# Fitting a helical minibinder to a microseminoprotein-like target

A methionine in a loop, with a flexible hydrophobic side chain, is the landmark of this site on beta-microseminoprotein-like isoform X2 from Gigantopelta aegis. Near it lie strands bearing threonines, isoleucines and an aspartate.

Target sequence: MFRILLSLSAFVFTVNGFCFSDMATTEIKSDGTIVTYCKYGEHIMQPGDHIRTDDCIECTCQNAMLSCCGYGIKSGSFAPPPGCVIKADGCKILMVKADDESRDCMTGEKLANVQ

Starting binder, 94 residues: DEVEKLRKLKEKMEKGEGKLETLKEFHKRVEKLLKNPKSSKSFQNYLQKAKEELEILIYYYENNPDNDEEDDEKVEEALEILINALEFIIKELQ

A model of the two together, with the target as the first chain:
Amino acid sequence: MFRILLSLSAFVFTVNGFCFSDMATTEIKSDGTIVTYCKYGEHIMQPGDHIRTDDCIECTCQNAMLSCCGYGIKSGSFAPPPGCVIKADGCKILMVKADDESRDCMTGEKLANVQ
Amino acid sequence: DEVEKLRKLKEKMEKGEGKLETLKEFHKRVEKLLKNPKSSKSFQNYLQKAKEELEILIYYYENNPDNDEEDDEKVEEALEILINALEFIIKELQ
């Protein structure tokens, strides 16, 4: 079943680093006035707002539209140099030594969170 | 044909022509598009949201019939949502 396995690999690649947009929302308030906003999950955004979420999504509400992309660990695919591995610290990407994950791969310095 | 009708509708909305009547025509077009069983789930979700936005503005204009001369800034923002939606729908149908 080579096709099934290849499709699964392609699916994994297509999940990372995507962007999407969505329609802004209009409501009529109880006083009869109109308001507009963007909504991403439970996040309510006013026109002009920019947020970063704990699920590593970055959104802007502008031009009557929500626009979101993955950021940090969700910004794309990563191929570290030999001897390095990718680790996530929340949404932040760390590149650490494969043989000493307490150290930054490029500088050799201990990571601050290990103190 | 259908795309061209939507383009003409977008032009009317951008010019502010026939406001309530234009919104009702857009609503009819969205309802027709929602009946297409071949459209993707995401496109149908988008069409459903556009339908709901249209119903809000149609309700607004039906309850504010003498508000034709100048729309306030918030109404213009809500119309911009629908103009953007129309542009997206046109692109998806091409």

Every structure and outcome here comes from computation, not from experiment.

The binder's helix 3 runs past the target's D22, M23, T26 and I28, while helix 4 meets the target's M23, I34, T36 and the loop holding N63 and A64. Each round makes replacements in the binder and compares the result with the working design, the best so far.

## Round 1: K74->E, V75->L, I81->E

What do these replacements in helix 4 do? Predicted binding is greatly reduced, with no reliable placement of the binder. K74 lay against the target's I34, V75 grazed it, and I81 nestled among the target's M23, A24, T36 and A64. Burying a charge in that largely nonpolar patch is plausibly costly, but no single replacement is isolated.

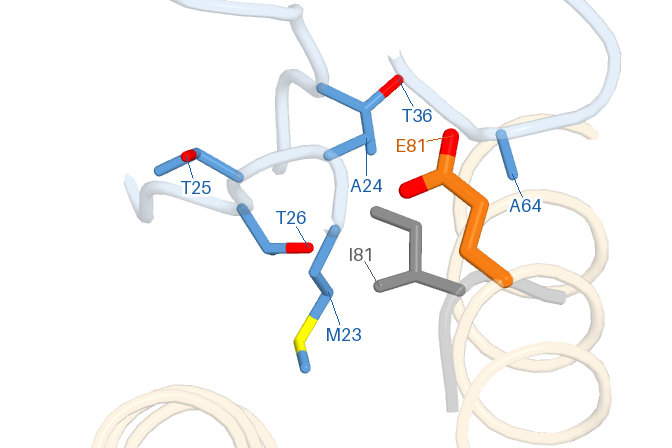
I81->E overlaid on the earlier pose near target M23, A24, T36 and A64, with the old side chain gray, the new one orange and target residues blue. Dashes in these pictures mark polar contacts in a single prediction; the description keeps to bonds found in a majority of the models.

## Round 2: E53->K, E80->D

How does a charge reversal fare alongside a shorter acid? The calculation strongly disfavors the pair and finds no dependable complex. E53 hydrogen-bonded to the target's T26, including its backbone, and E80 touched the target's A64. Lysine cannot accept hydrogen bonds as glutamate does, though D80 may also contribute.

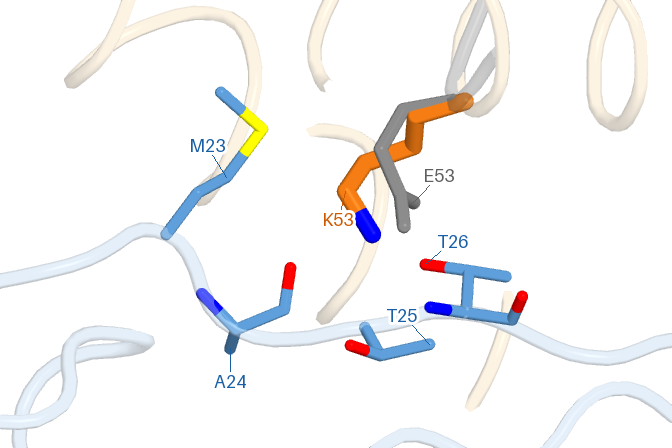
E53->K overlaid on the earlier pose, beside target M23, T25 and T26.

## Round 3: E53->N

What about asparagine at 53? This variant is predicted to bind more tightly and becomes the working design. N53 gives up glutamate's packing against the target's M23 and T25, but hydrogen-bonds to the backbone of both A24 and T26. A short amide can donate and accept, which probably suits this exposed backbone. The binder's A50, I56 and Y60 also gain contact with the target's M23, E27 and I28, respectively.

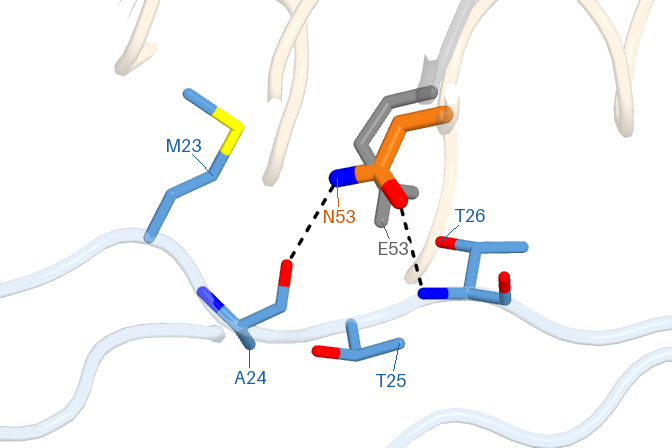
E53->N with target M23, A24, T25 and T26.

## Round 4: Y59->M, E77->L, I81->M

How does this hydrophobic trio perform? It is predicted to be very harmful, leaving the binding mode uncertain. Y59 rested on the target's I28, E77 hydrogen-bonded to its T36, and I81 covered its M23 and A24. Flexible methionines may fit less snugly than a ring or a branched side chain, but the effects cannot be separated.

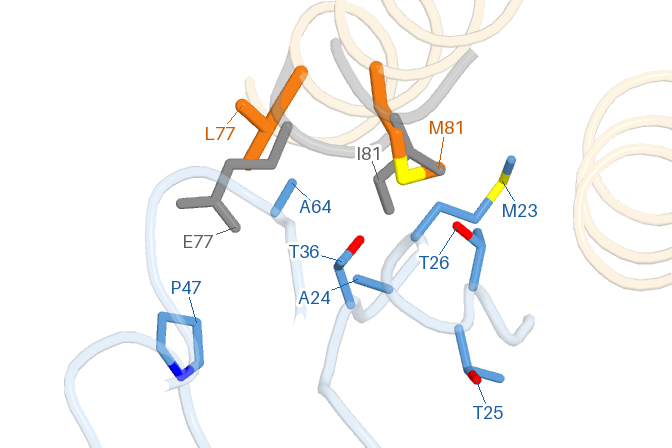
I81->M and E77->L near target M23, A24, T36, P47 and A64.

## Round 5: N53->M, Y60->L, K74->V

What follows from making these positions nonpolar? Predicted binding falls sharply, and no convincing arrangement emerges. Methionine cannot reproduce N53's hydrogen bonds to the target backbone. The smaller L60 and V74 also replace side chains that lay against the target's I34, so the loss may be shared.

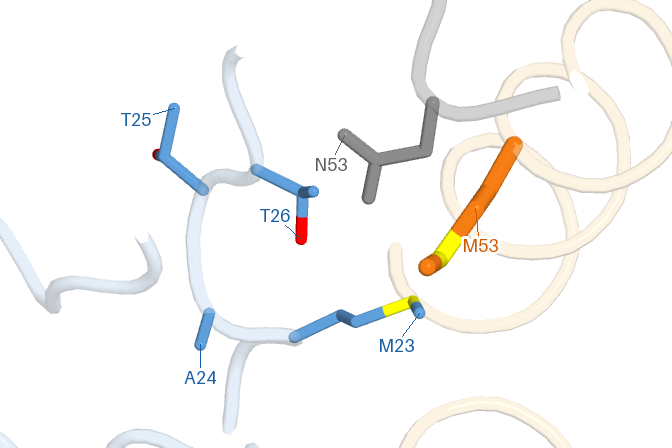
N53->M beside target M23, A24, T25 and T26.

## Round 6: K49->R

Does the choice of positive side chain matter? Predicted binding is essentially unchanged, so K49 stays. Arginine preserves the salt bridge to the target's D22 and the packing against M23. It adds a hydrogen bond to the M23 backbone, without a clear benefit.

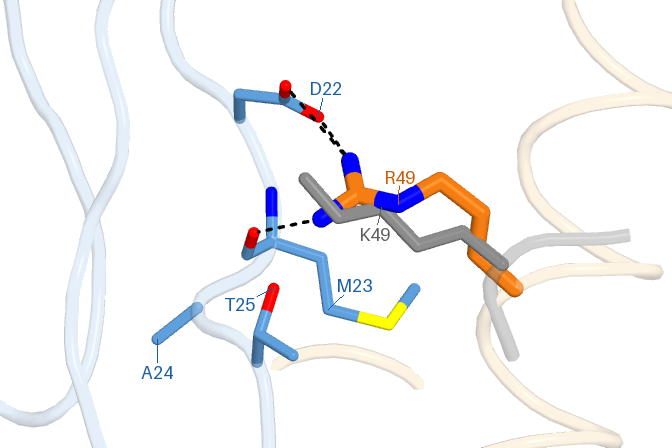
K49->R with target D22, M23 and T25.

## Round 7: N53->Q, A78->V

What does a little extra size do here? The variant is predicted to bind far more weakly and has no trustworthy pose. The binder's N53 and A78 both touched the target's T26. A longer amide may overshoot its backbone partners, or valine may crowd the threonine.

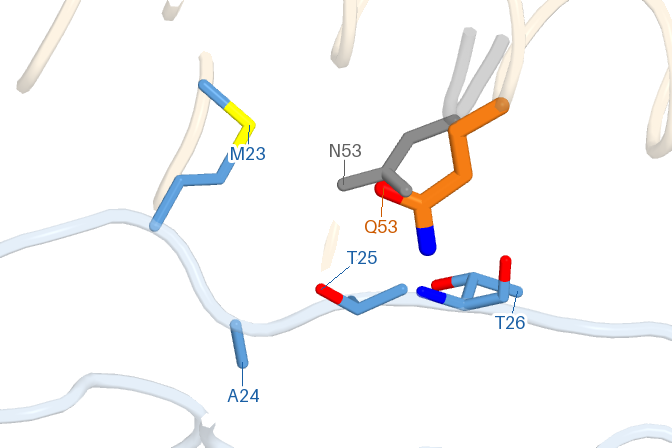
N53->Q overlaid on the earlier pose, near target A24 and T26.

## Round 8: K49->Y, Y60->V

What if one tyrosine is added and another removed? The calculation heavily disfavors this and cannot settle on a complex. Y49 cannot form lysine's salt bridge to the target's D22, while V60 offers less surface than the ring that spanned the target's I28 and I34. Either loss could matter.

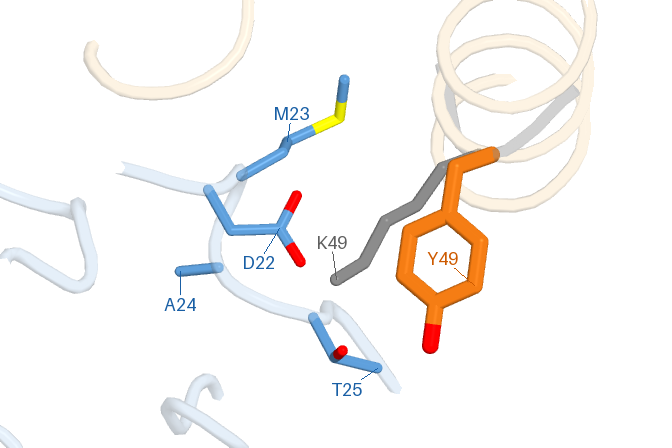
K49->Y overlaid on the earlier pose, beside target D22 and M23.

## Round 9: K49->R, K74->D

How does arginine fare with an aspartate in helix 4? Predicted binding is improved, and both replacements are carried forward. R49 engages the target's D22 and M23 as in round 6, and now hydrogen-bonds to T25. D74 still touches the target's I34. The binder's E77 trades its hydrogen bond with the target's T36 for one to the A64 backbone, while A85 loses the target's M23. Since R49 alone was neutral, D74 appears to matter, by itself or in combination.

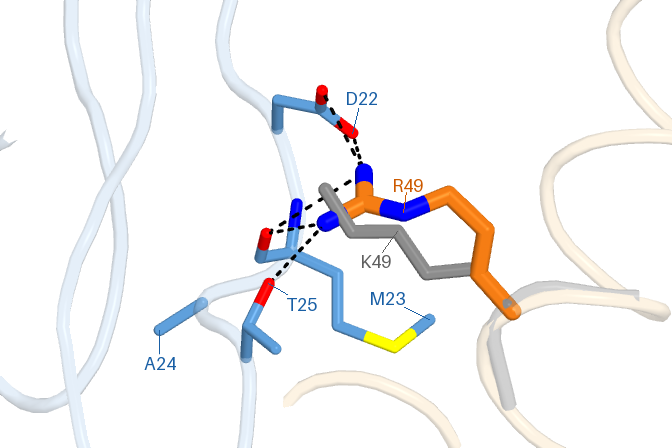
K49->R near target D22, M23 and T25.

## Round 10: I56->L

Can leucine stand in for its isomer? Predicted binding drops steeply, with no credible docking. I56 lay across the target's T26, E27 and I28. Leucine branches farther from the backbone, so its bulk may land where this strand leaves little room.

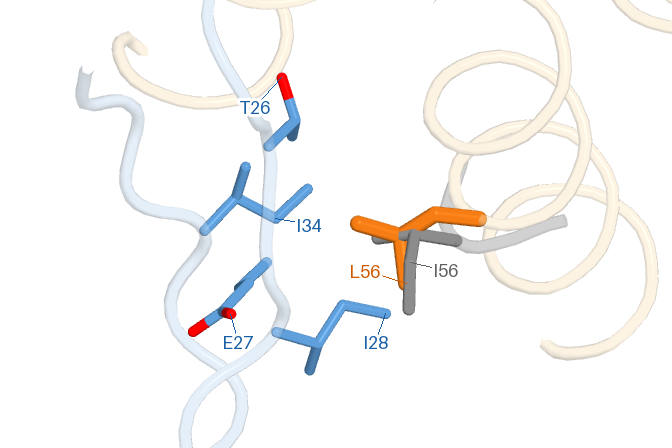
I56->L beside target T26, E27, I28 and I34.

## Round 11: L54->A

What does trimming this helix 3 leucine do? It is predicted to be helpful, and A54 joins the working design. Neither side chain makes lasting contact with the target, although the binder's N84 gains a hydrogen bond to the target's A64 backbone. A small shift in helix packing is possible, but the contacts do not establish the cause.

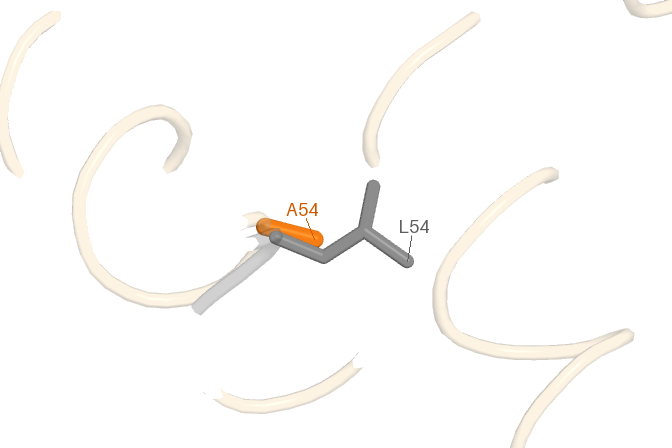
L54->A, with no target residue near enough to draw.

## Round 12: L9->I, E80->Q, I81->V

How do three conservative replacements add up? The calculation favors them, and all are kept. Q80 touches the target's N63 as well as A64. V81 holds the target's M23 and A24 while releasing T36 and A64, and the binder's A85 returns to that methionine. The binder's V75 leaves the target's I34, and E77 loses its backbone hydrogen bond. I9, in helix 1, is away from the interface. A smaller residue at 81 may let helix 4 settle better, but the credit belongs to the set.

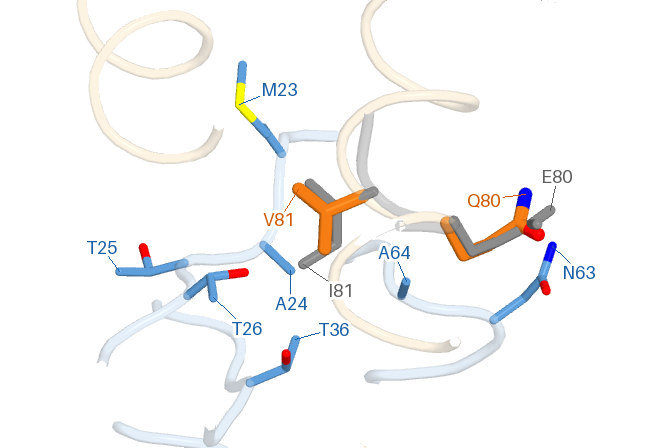
I81->V and E80->Q near target M23, A24, T36, N63 and A64.

## Round 13: A50->N, N84->Q

What happens with larger side chains at 50 and 84? The pair is predicted to be severely harmful, and the binder's position becomes uncertain. A50 sat against the target's M23, and N84 hydrogen-bonded to the backbone of its N63 and A64. Asparagine may crowd the methionine, or glutamine may be too long for the loop.

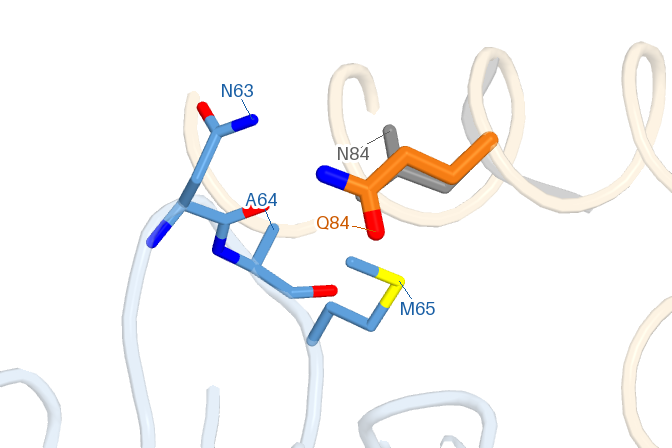
N84->Q overlaid on the earlier pose, beside target N63, A64 and M65.

## Round 14: E77->L

Does position 77 need a charge? Leucine is predicted to be harmless but no better, so E77 remains. Both side chains lie against the target's T36, P47 and A64, suggesting that packing is the main role here. This shifts suspicion in round 4 toward the methionines, although the surrounding design has since changed.

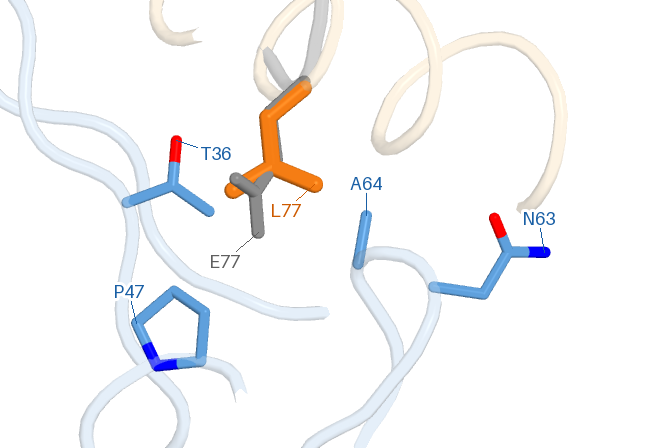
E77->L with target T36, P47, N63 and A64.

## Round 15: I56->A, L57->A

What do neighboring alanines do in helix 3? Predicted binding is about the same, and neither is adopted. A56 keeps the target's T26 but loses E27 and I28, while position 57 still only brushes the target's I34. New contacts may compensate: the binder's N53 packs against the target's T26, A78 reaches I34, and E77 bonds to the A64 backbone.

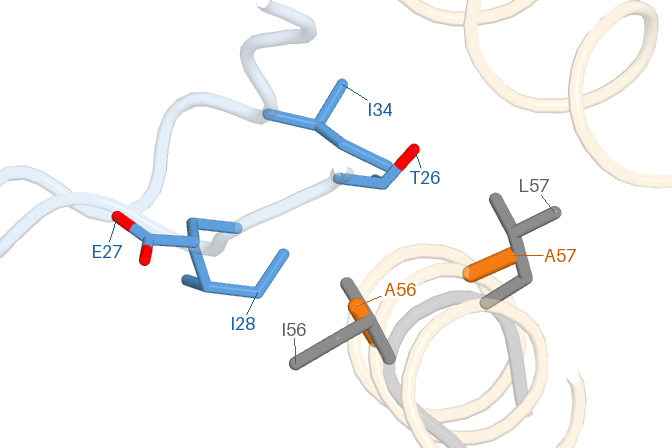
I56->A and L57->A near target T26, E27, I28 and I34.

## Round 16: I56->V, Y61->L

How does valine at 56 fare with leucine at 61? The calculation shows no real preference, so the working design stands. V56 keeps isoleucine's contacts with the target's T26, E27 and I28, position 61 stays off the interface, and the binder's A85 loses the target's M23. Position 56 seems to tolerate shrinking better than leucine's different branching.

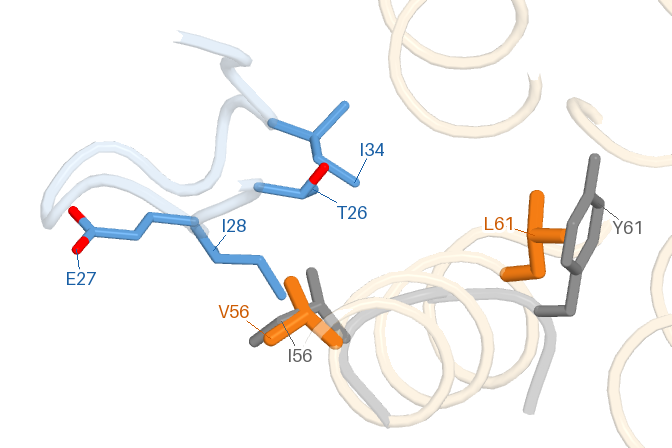
I56->V and Y61->L with target T26, E27, I28 and I34.

## Round 17: K5->A, K24->R, Y61->L

What comes of replacements spread over helices 1, 2 and 3? Together they are predicted to be harmless, without a gain, and none is retained. These positions make no sustained contact with the target before or after. The binder's A85 again slips off the target's M23, suggesting that this contact is dispensable.

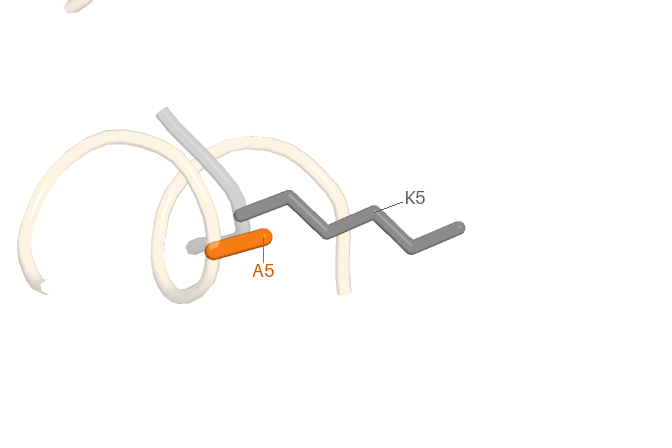
K5->A, with no target residue within drawing range.

## Round 18: N53->L

Can a nonpolar side chain of similar shape serve at 53? The variant is predicted to bind more weakly and is dropped. L53 touches the target's T26 but cannot hydrogen-bond to the A24 and T26 backbone. The binder's A50, I56 and D74 also lose contact with the target's M23, E27 and I34, respectively. Asparagine's polar groups therefore seem to help position the whole binder.

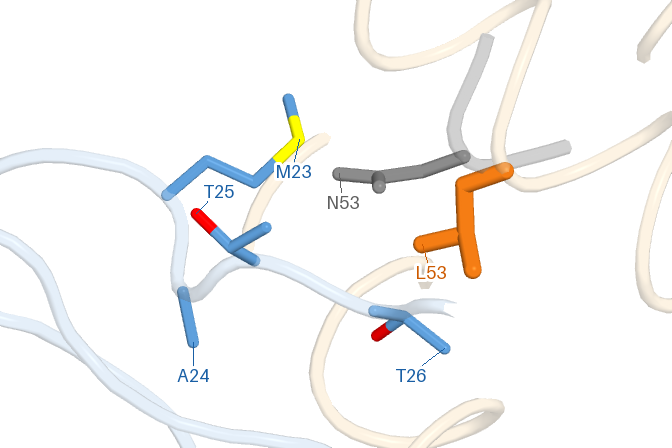
N53->L beside target M23, A24, T25 and T26.

## The resulting design

The best design overall comes from round 12 and carries L9->I, K49->R, E53->N, L54->A, K74->D, E80->Q and I81->V. It is predicted to bind far more tightly than the starting binder, with a confidently modelled interface.

Final binder: DEVEKLRKIKEKMEKGEGKLETLKEFHKRVEKLLKNPKSSKSFQNYLQRAKENAEILIYYYENNPDNDEEDDEDVEEALQVLINALEFIIKELQ

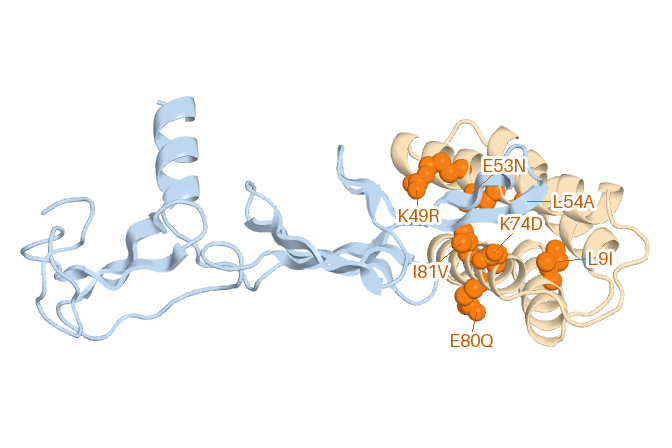
The whole final complex, with the target pale blue, the binder pale orange and side chains that differ from the start as orange spheres.

## What this target wants

The predictions favor short amides facing the target's backbone: binder N53 against A24 and T26 and, with less direct evidence, binder N84 against N63 and A64. They favor nonpolar cover for the target's M23 from binder Y46, A50 and V81, with a positive side chain at 49 paired with the target's D22.

Along the target's strands, the favored design keeps a compact residue at 56, a small one at 78, and tyrosines at 59 and 60 against the target's I28 and I34. On helix 4 it has D74 and Q80, with either glutamate or leucine tolerated at 77. Away from the interface, alanine is favored over leucine at 54.

The clearest choices to avoid are leucine at 53 or 56, each disfavored on its own. The calculations also caution against K, M or Q at 53, E or M at 81, tyrosine at 49, enlarging 50, 78 or 84, and removing the tyrosines at 59 and 60, though these appear only in combinations.